# Redesigning an antibody against RlpA

The target is the endolytic peptidoglycan transglycosylase RlpA from Alphaproteobacteria: MVSTVRHALFTLAVTAGLAASGLGATDAQARGAHAQSGVASWYGPGFQGRRTANGERFNTHAMTAAHRTLPFGTRVRVTNRTNGRSVVVRINDRGPFVGGRVIDLSNASARALGVSGTARVSLARL

The starting antibody Fv has a heavy chain (HC) and a light chain (LC), each numbered sequentially: VH: QVQLVQSGAEVKKPGASVKVSCKASGYTFTDYYMHWVRQAPGQGLEWMGYIDPEDGDTKYNEKFKGKATMTSDTSASTAYMELSSLRSDDTAVYYCARSADPTGTTIEYWGQGTTVTVSS VL: DIVMTQSPSTLSASVGDRVTITCKASQSISILLAWYQQKPGKAPKLLISDASKLQSGVPSRFSGSGSGTEFTLTISSLQPDDFATYFCQQDRILPRTFGQGTKLEIK

Predicted starting complex, target first:
């Protein structure tokens, strides 16, 4: 089954402008050492048109994603470790807040990355 | 400073095999993918595959499955590529190359290359 | 497989010229493209990643642009050191694939 991304929307609607937005990745995270790795999931049905944490409306066809701490607007290369595919997404939402997960992908992003359920991924800030 | 030092040139007969080594230094060997790329004489570059030294996972270009076997020895910070059942069209320079970042996509650091010549 | 087609295959130019090399992908690769320079007998050198990100130590006369299926490498004022063969490579899917190369000859 698909991901559990709904909690990010509720969190952002209540506390827009969260402190987490100030914890974004630095250039050091884009260079050298381990990039963030973990489990990716993607938005379930029913999110089209709902507001994301950065205030824009979620679009299932846009290449966007949720991340706990990266600044909104950050472009991130996501690499699926199983198939070696990469996509570029823009962070426009917060979450996932479920342990072990590091990013929740839009439907278009998940499809382009070859994710049908969850996948192990590596992230690099561009 | 990142360095990749490859084993020396090899001359082989058809049907033999060869194992090229790539010793890494200047970084944590298990943090980055190691790619292998070949270049036949006077030709362009062909990506052969990569290995993740952390867990040994490999991805091969389908063209080289059954021909190439990629392994690594983390205790020696060394990657290996073995070519089996050599033919004259396996004559090429073989490069090891480290990814720019842990995502494993962009290649940045290259070994000096190992020339493998296959002739009867 | 994504086929990368470079043009031209050979380019002759004078020192000081502005030079443009193009690379076309057979399907969209977003910005996931790298440019390499290779001199005879040497390993390739990464110049540009992610279509436009200039690598450390690469002269600022080099620049890259493009997204989707069409990309360019530009050298704004050609120098003698720029005589080399240039390759693009897509980083979107496996297998990674390179363009066939562009040999830049300086008159």
């Amino acid at each position: 089954m698909v991901s559990t991304v709904r909690h990010a929307l509720f969190t952002l609607a209540v506390t827009a402008g969260l402190a987490a937005s100030g914890l974004g990745a630095t250039d050091a995270q884009a260079r050298g050492a381990h990039a963030q790795s973990g489990v990716a999931s993607w938005y379930g049905p029913g999110f089209q048109g709902r507001r994301t944490a950065n205030g824009e409306r979620f679009n299932t066809h846009a290449m966007t994603a949720a991340h706990r701490t990266l600044p909104f607007g950050t472009r991130v290369r996501v690499t699926n470790r199983t198939n070696g595919r990469s996509v570029v997404v823009r962070i426009n939402d917060r979450g996932p807040f479920v342990g072990g997960r590091v990013i929740d992908l839009s439907n278009a992003s998940a499809r382009a990355l070859g994710v049908s359920g969850t996948a192990r991924v590596s992230l690099a800030r561009l | 400073q990142v360095q990749l030092v490859q084993s020396g040139a090899e001359v082989k007969k058809p049907g033999a095999s060869v194992k090229v080594s790539c010793k890494a230094s200047g970084y944590t060997f298990t943090d980055y993918y190691m790619h292998w790329v070949r270049q036949a004489p006077g030709q362009g570059l062909e990506w052969m595959g990569y290995i993740d030294p952390e867990d040994g996972d490999t991805k091969y270009n389908e063209k080289f499955k059954g021909k190439a076997t990629m392994t690594s020895d983390t205790s020696a910070s060394t990657a290996y590529m073995e070519l089996s059942s050599l033919r004259s069209d396996d004559t090429a320079v073989y490069y090891c190359a480290r990814s720019a970042d842990p995502t494993g996509t962009t290649i940045e650091y290259w070994g000096q290359g190992t020339t493998v010549t296959v002739s009867s | 497989d994504i086929v990368m087609t470079q043009s031209p295959s050979t380019l002759s130019a004078s020192v000081g010229d502005r030079v443009t090399i193009t690379c076309k992908a057979s399907q969209s690769i977003s910005i996931l493209l790298a440019w390499y320079q290779q001199k005879p007998g040497k390993a390739p050198k990464l110049l540009i990643s992610d279509a436009s990100k200039l690598q450390s130590g690469v002269p600022s006369r080099f620049s890259g642009s493009g997204s989707g299926t069409e990309f360019t490498l530009t050298i704004s004022s050609l120098q003698p050191d720029d005589f080399a063969t240039y390759f693009c490579q897509q980083d979107r899917i496996l297998p990674r694939t390179f363009g066939q190369g562009t040999k830049l000859e300086i008159k």

All structures and changes in binding described here are predictions, not measurements.

1. HC D52Q+T106I is predicted to be very damaging. In the starting design, HC Asp52 forms a salt bridge with target Arg81, and HC Thr106 hydrogen-bonds to target Arg77. The mutant has no reliable modelled pose. Losing these polar contacts may be the cause, but neither replacement can be blamed alone.

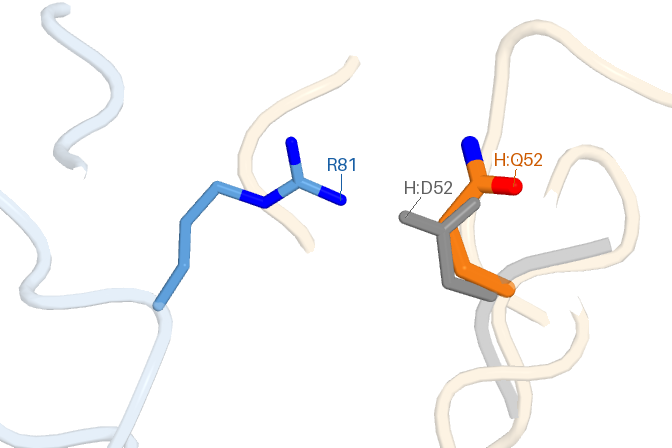
HC D52Q overlaid on the earlier pose, with the old side chain gray, the new one orange and target Arg81 blue. Dashes in these pictures mark polar contacts in a single prediction; a bond that most other predictions lack is treated as absent in the text.

2. HC Y32L+D52Q scores above the starting design and becomes the best design so far. HC Tyr32 only grazes target Gly32, and leucine makes no lasting contact. HC Gln52 trades the salt bridge with target Arg81 for a faint touch, while HC Thr103 takes over from HC Thr106 in hydrogen-bonding to target Arg77. These contacts do not clearly explain the gain.

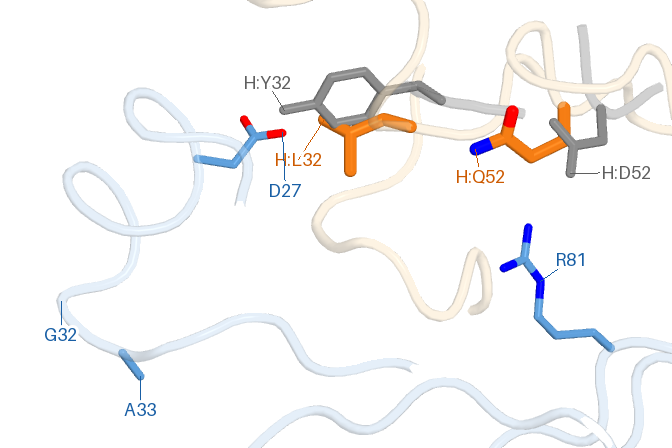
HC Y32L+D52Q, with target Asp27, Gly32, Ala33 and Arg81.

3. HC D31Y + LC I31W comes out far behind the best design so far in the prediction. HC Asp31 has no steady partner, whereas LC Ile31 rests against target Val88. Tryptophan may be too bulky for that small hydrophobic contact, though there is no trustworthy pose to check.

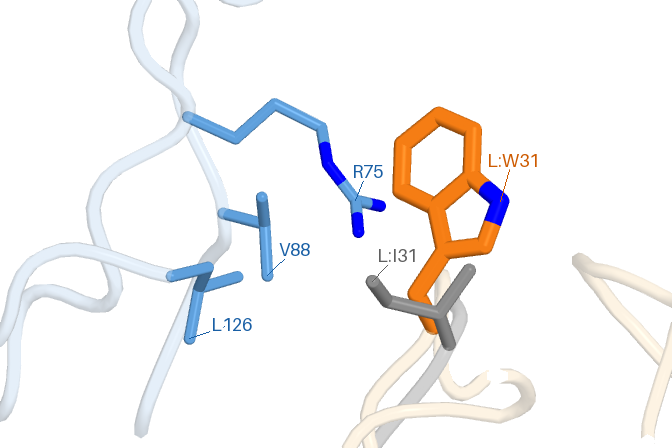
LC I31W, with target Arg75, Val88 and Leu126.

4. HC D31E+T105L is predicted to destabilize the complex severely, leaving its arrangement uncertain. The first replacement keeps its charge, but the second removes the hydroxyl of HC Thr105, a residue that lies against target Arg77 and hydrogen-bonds to it. That makes leucine the likelier culprit.

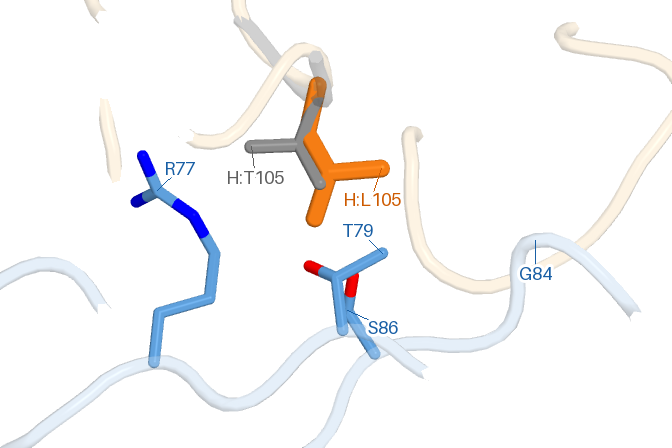
HC T105L overlaid on the earlier pose, with target Arg77, Thr79, Gly84 and Ser86.

5. HC I107M + LC D91L is predicted to be advantageous, and both replacements are kept. HC position 107 makes no steady target contact before or after. LC Asp91 merely brushes target Ser86, while LC Leu91 hydrogen-bonds to it through its own backbone. The backbones of HC Pro102 and Thr103 gain bonds to target Ser122 and Thr79, respectively, and LC Asp50 settles against target Leu126, although LC Ile93 leaves target Arg85. The benefit may be indirect, through better seating of the loops.

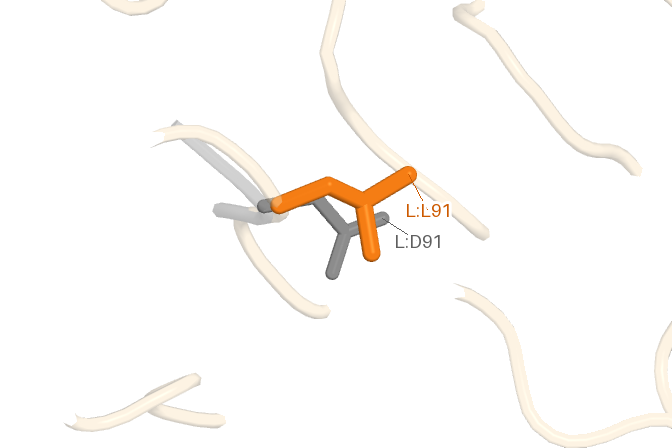
LC D91L, with no target residue near enough to draw.

6. HC T103A + LC R92Y scores below the best design so far. HC Ala103 keeps the backbone bond to target Thr79 but loses threonine's hydrogen bond to target Arg77 and its packing along target Ser122, Leu123 and Ala124. LC Tyr92 retains part of arginine's bonding to the backbone of target Ser86 and Ala112. Elsewhere, HC Tyr33 switches from target Arg81 to Ser122, and LC Ile31 leaves target Val88. Alanine may be too small, but either replacement could contribute.

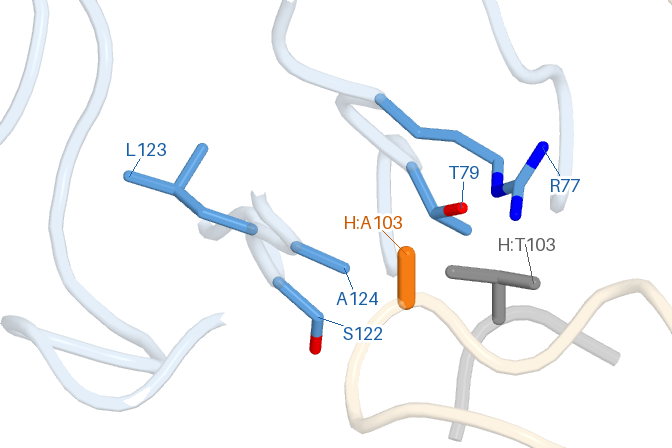
HC T103A, with target Arg77, Thr79, Ser122, Leu123 and Ala124.

7. LC R92D is predicted to be harmful. The main chains of LC residue 92 and target Ser86 stay paired, but arginine's additional bonds to the backbone of target Ser86 and Ala112 disappear. So do the HC Thr103 bond to target Thr79 and the LC Leu32 contact with target Val87. Even on this arginine-rich surface, a long hydrogen-bond donor seems to suit this spot better than a short acid.

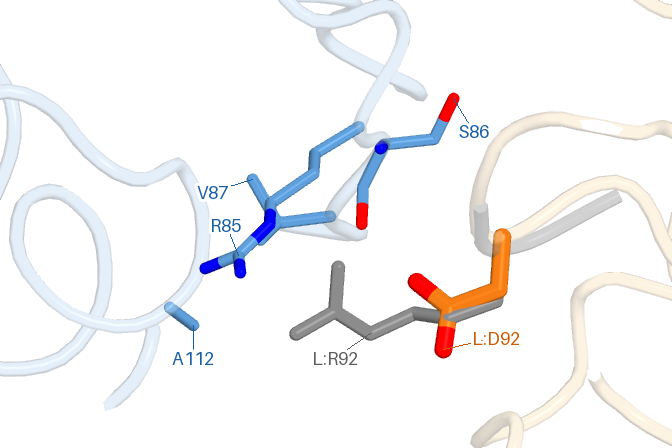
LC R92D, with target Arg85, Ser86, Val87 and Ala112.

8. With HC Y33W+T103L, the design falls far behind in the prediction. Beforehand, HC Tyr33 hydrogen-bonds to target Arg81 and HC Thr103 to target Arg77; afterwards, no convincing pose emerges. Each replacement removes a hydroxyl and adds bulk, so either could spoil the fit.

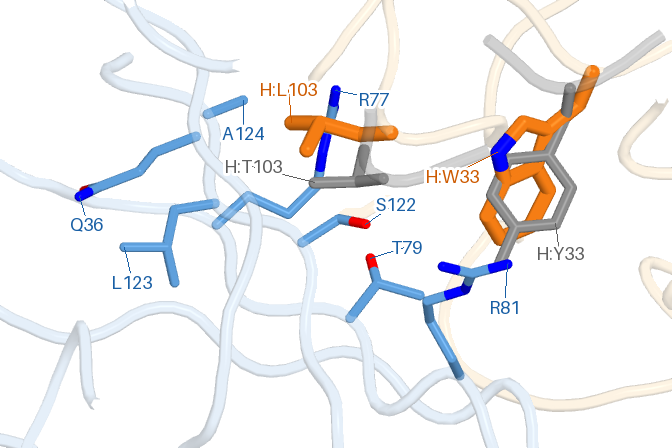
HC Y33W+T103L, with target residues including Arg77, Thr79, Arg81 and Ser122.

9. HC E54K is predicted to be highly damaging. HC Glu54 makes a salt bridge with target Arg81, and lysine reverses its charge. Repulsion plausibly explains why the mutant cannot be placed reliably.

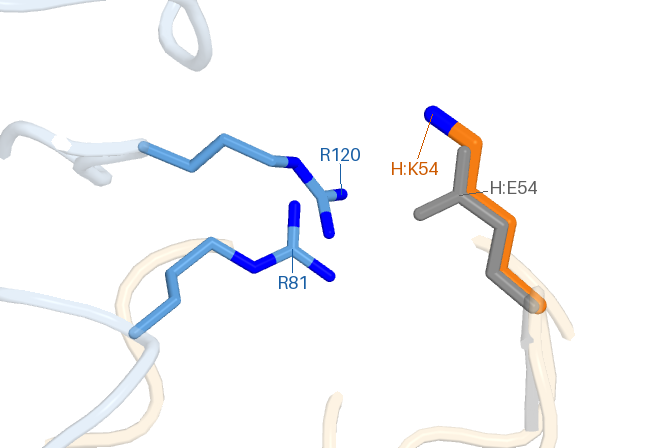
HC E54K overlaid on the earlier pose, with target Arg81 and Arg120.

10. HC T105Q + LC R92Y scores far below the best design so far. HC Gln105 still touches target Arg77, but hydrogen-bonds to target Thr79 and Ser86 instead. LC Tyr92 keeps only the main-chain pairing with target Ser86, and LC Leu91 loses its bond to that residue. Glutamine's new bonds apparently cannot make up for what the pair gives away.

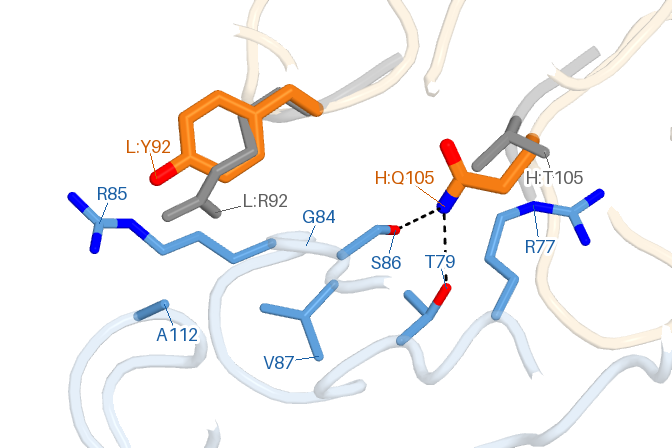
HC T105Q + LC R92Y, with target residues including Arg77, Thr79, Ser86 and Ala112.

11. HC T103L + LC I31Y is predicted to destabilize the complex greatly. Leucine cannot reproduce the side-chain bond from HC Thr103 to target Arg77, and tyrosine puts a large ring where LC Ile31 meets target Val88. No dependable pose results. Both positions may prefer compact side chains, though neither is changed alone.

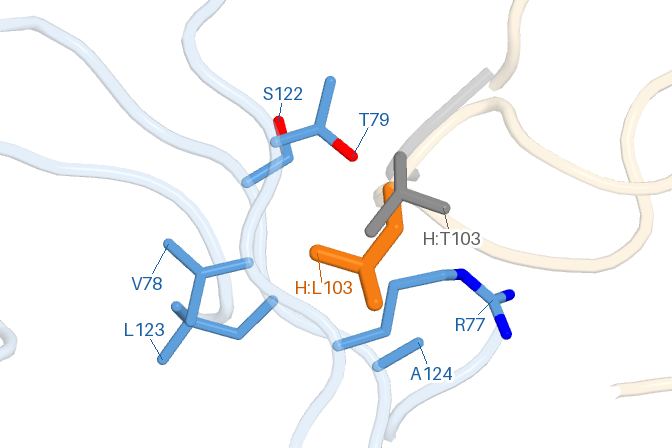
HC T103L overlaid on the earlier pose, with target residues including Arg77, Thr79 and Ala124.

12. For LC D50M, the predicted effect is very harmful. LC Asp50 forms a salt bridge with target Arg77 and leans on target Leu126. Methionine could in principle pack against leucine, yet the mutant finds no clear pose, suggesting that the small, charged side chain matters more.

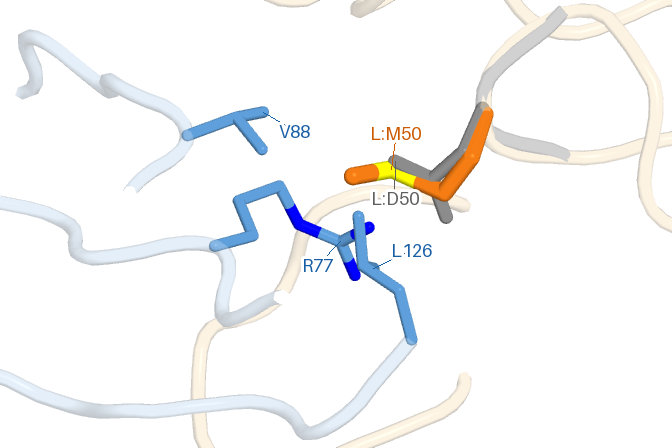
LC D50M overlaid on the earlier pose, with target Arg77, Val88 and Leu126.

13. HC D101L + LC R92K comes out far behind in the prediction, with no credible pose. HC Asp101 pairs with the charge of target Arg77 and touches target Ala124. Leucine removes that acid, while lysine keeps the charge of LC Arg92 but lacks its broad hydrogen-bonding head. The lost salt bridge is a reasonable suspect, though not an isolated one.

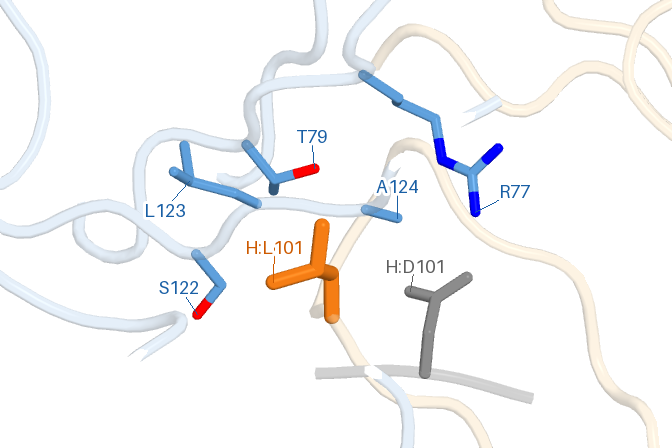
HC D101L overlaid on the earlier pose, with target residues including Arg77 and Ala124.

14. LC D50K is predicted to be severely damaging. A positive charge replaces the aspartate paired with target Arg77, and the pose becomes unreliable. Since neutral methionine also fares badly, losing the salt bridge may be enough even without repulsion.

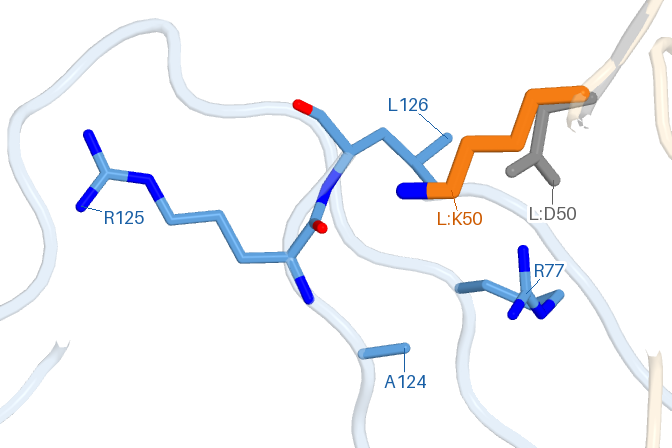
LC D50K overlaid on the earlier pose, with target Arg77, Ala124, Arg125 and Leu126.

15. HC D31K is predicted to be tolerated, scoring about level with the best design so far, and is not kept. Neither aspartate nor lysine holds a steady target contact here, which probably explains why this charge reversal matters so little.

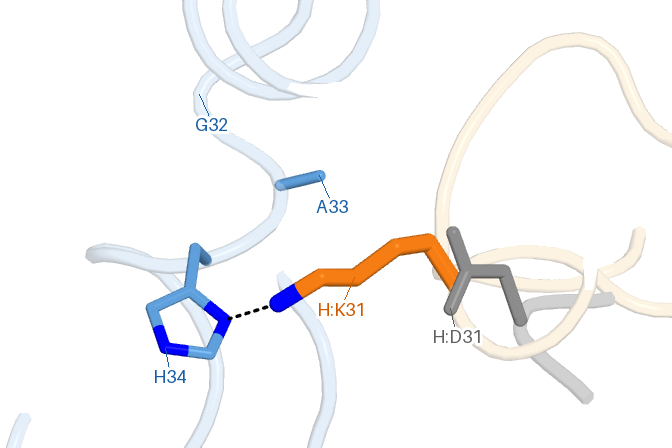
HC D31K, with target Gly32, Ala33 and His34.

16. HC T106I is predicted to be helpful and is carried forward. HC Thr106 has no stable contact by this stage, whereas isoleucine lies against target Arg77, plausibly adding nonpolar packing. The gain comes despite lost salt bridges from HC Glu54 to target Arg81 and from HC Asp55 to target Arg120. The same replacement fares very poorly in mutant 1, which also carries HC Gln52, so its value seems to depend on the other replacements now present.

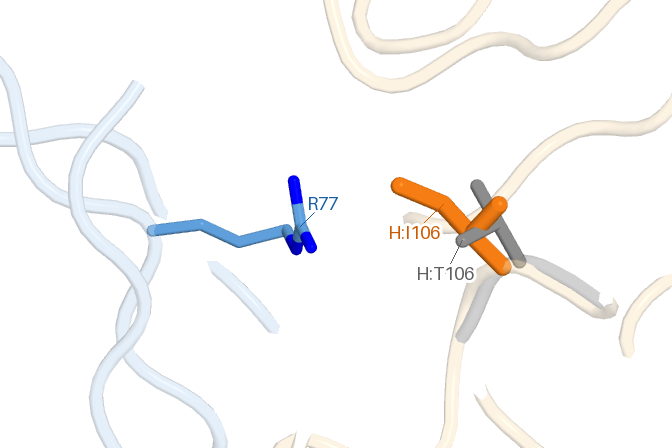
HC T106I, with target Arg77.

The best design overall is mutant 16, which carries HC Y32L+D52Q+T106I+I107M + LC D91L. It scores far above the start and has a confidently predicted interface: VH: QVQLVQSGAEVKKPGASVKVSCKASGYTFTDLYMHWVRQAPGQGLEWMGYIQPEDGDTKYNEKFKGKATMTSDTSASTAYMELSSLRSDDTAVYYCARSADPTGTIMEYWGQGTTVTVSS VL: DIVMTQSPSTLSASVGDRVTITCKASQSISILLAWYQQKPGKAPKLLISDASKLQSGVPSRFSGSGSGTEFTLTISSLQPDDFATYFCQQLRILPRTFGQGTKLEIK

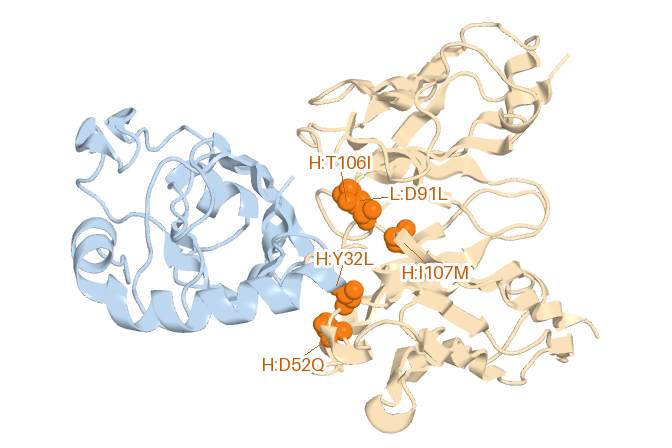
The final complex, with the target pale blue, the antibody pale orange and side chains that differ from the start as orange spheres.

The predictions favor a binder that surrounds target Arg77. Aspartates at HC 101 and LC 50 supply salt bridges, threonines at HC 103 and 105 supply hydrogen bonds, and HC Ile106 and LC Leu32 add nonpolar packing. HC Pro102 and Thr103 also hold the neighboring target strand around Ser122.

Along the target strand containing Ser86, the favored design has leucine at LC 91, a compact isoleucine at LC 31 against target Val88, and arginine at LC 92 to reach the target's backbone. Near target Arg81, it offers polar and acidic partners: HC Tyr33 and Asp55 make the final contacts, and an acid at HC 52 is dispensable.

The predictions argue against removing the acids around target Arg77, placing lysine at HC 54 or putting aspartate at LC 92. Larger side chains at HC 103, HC 105 and LC 31 also look risky, although that evidence comes only from paired replacements.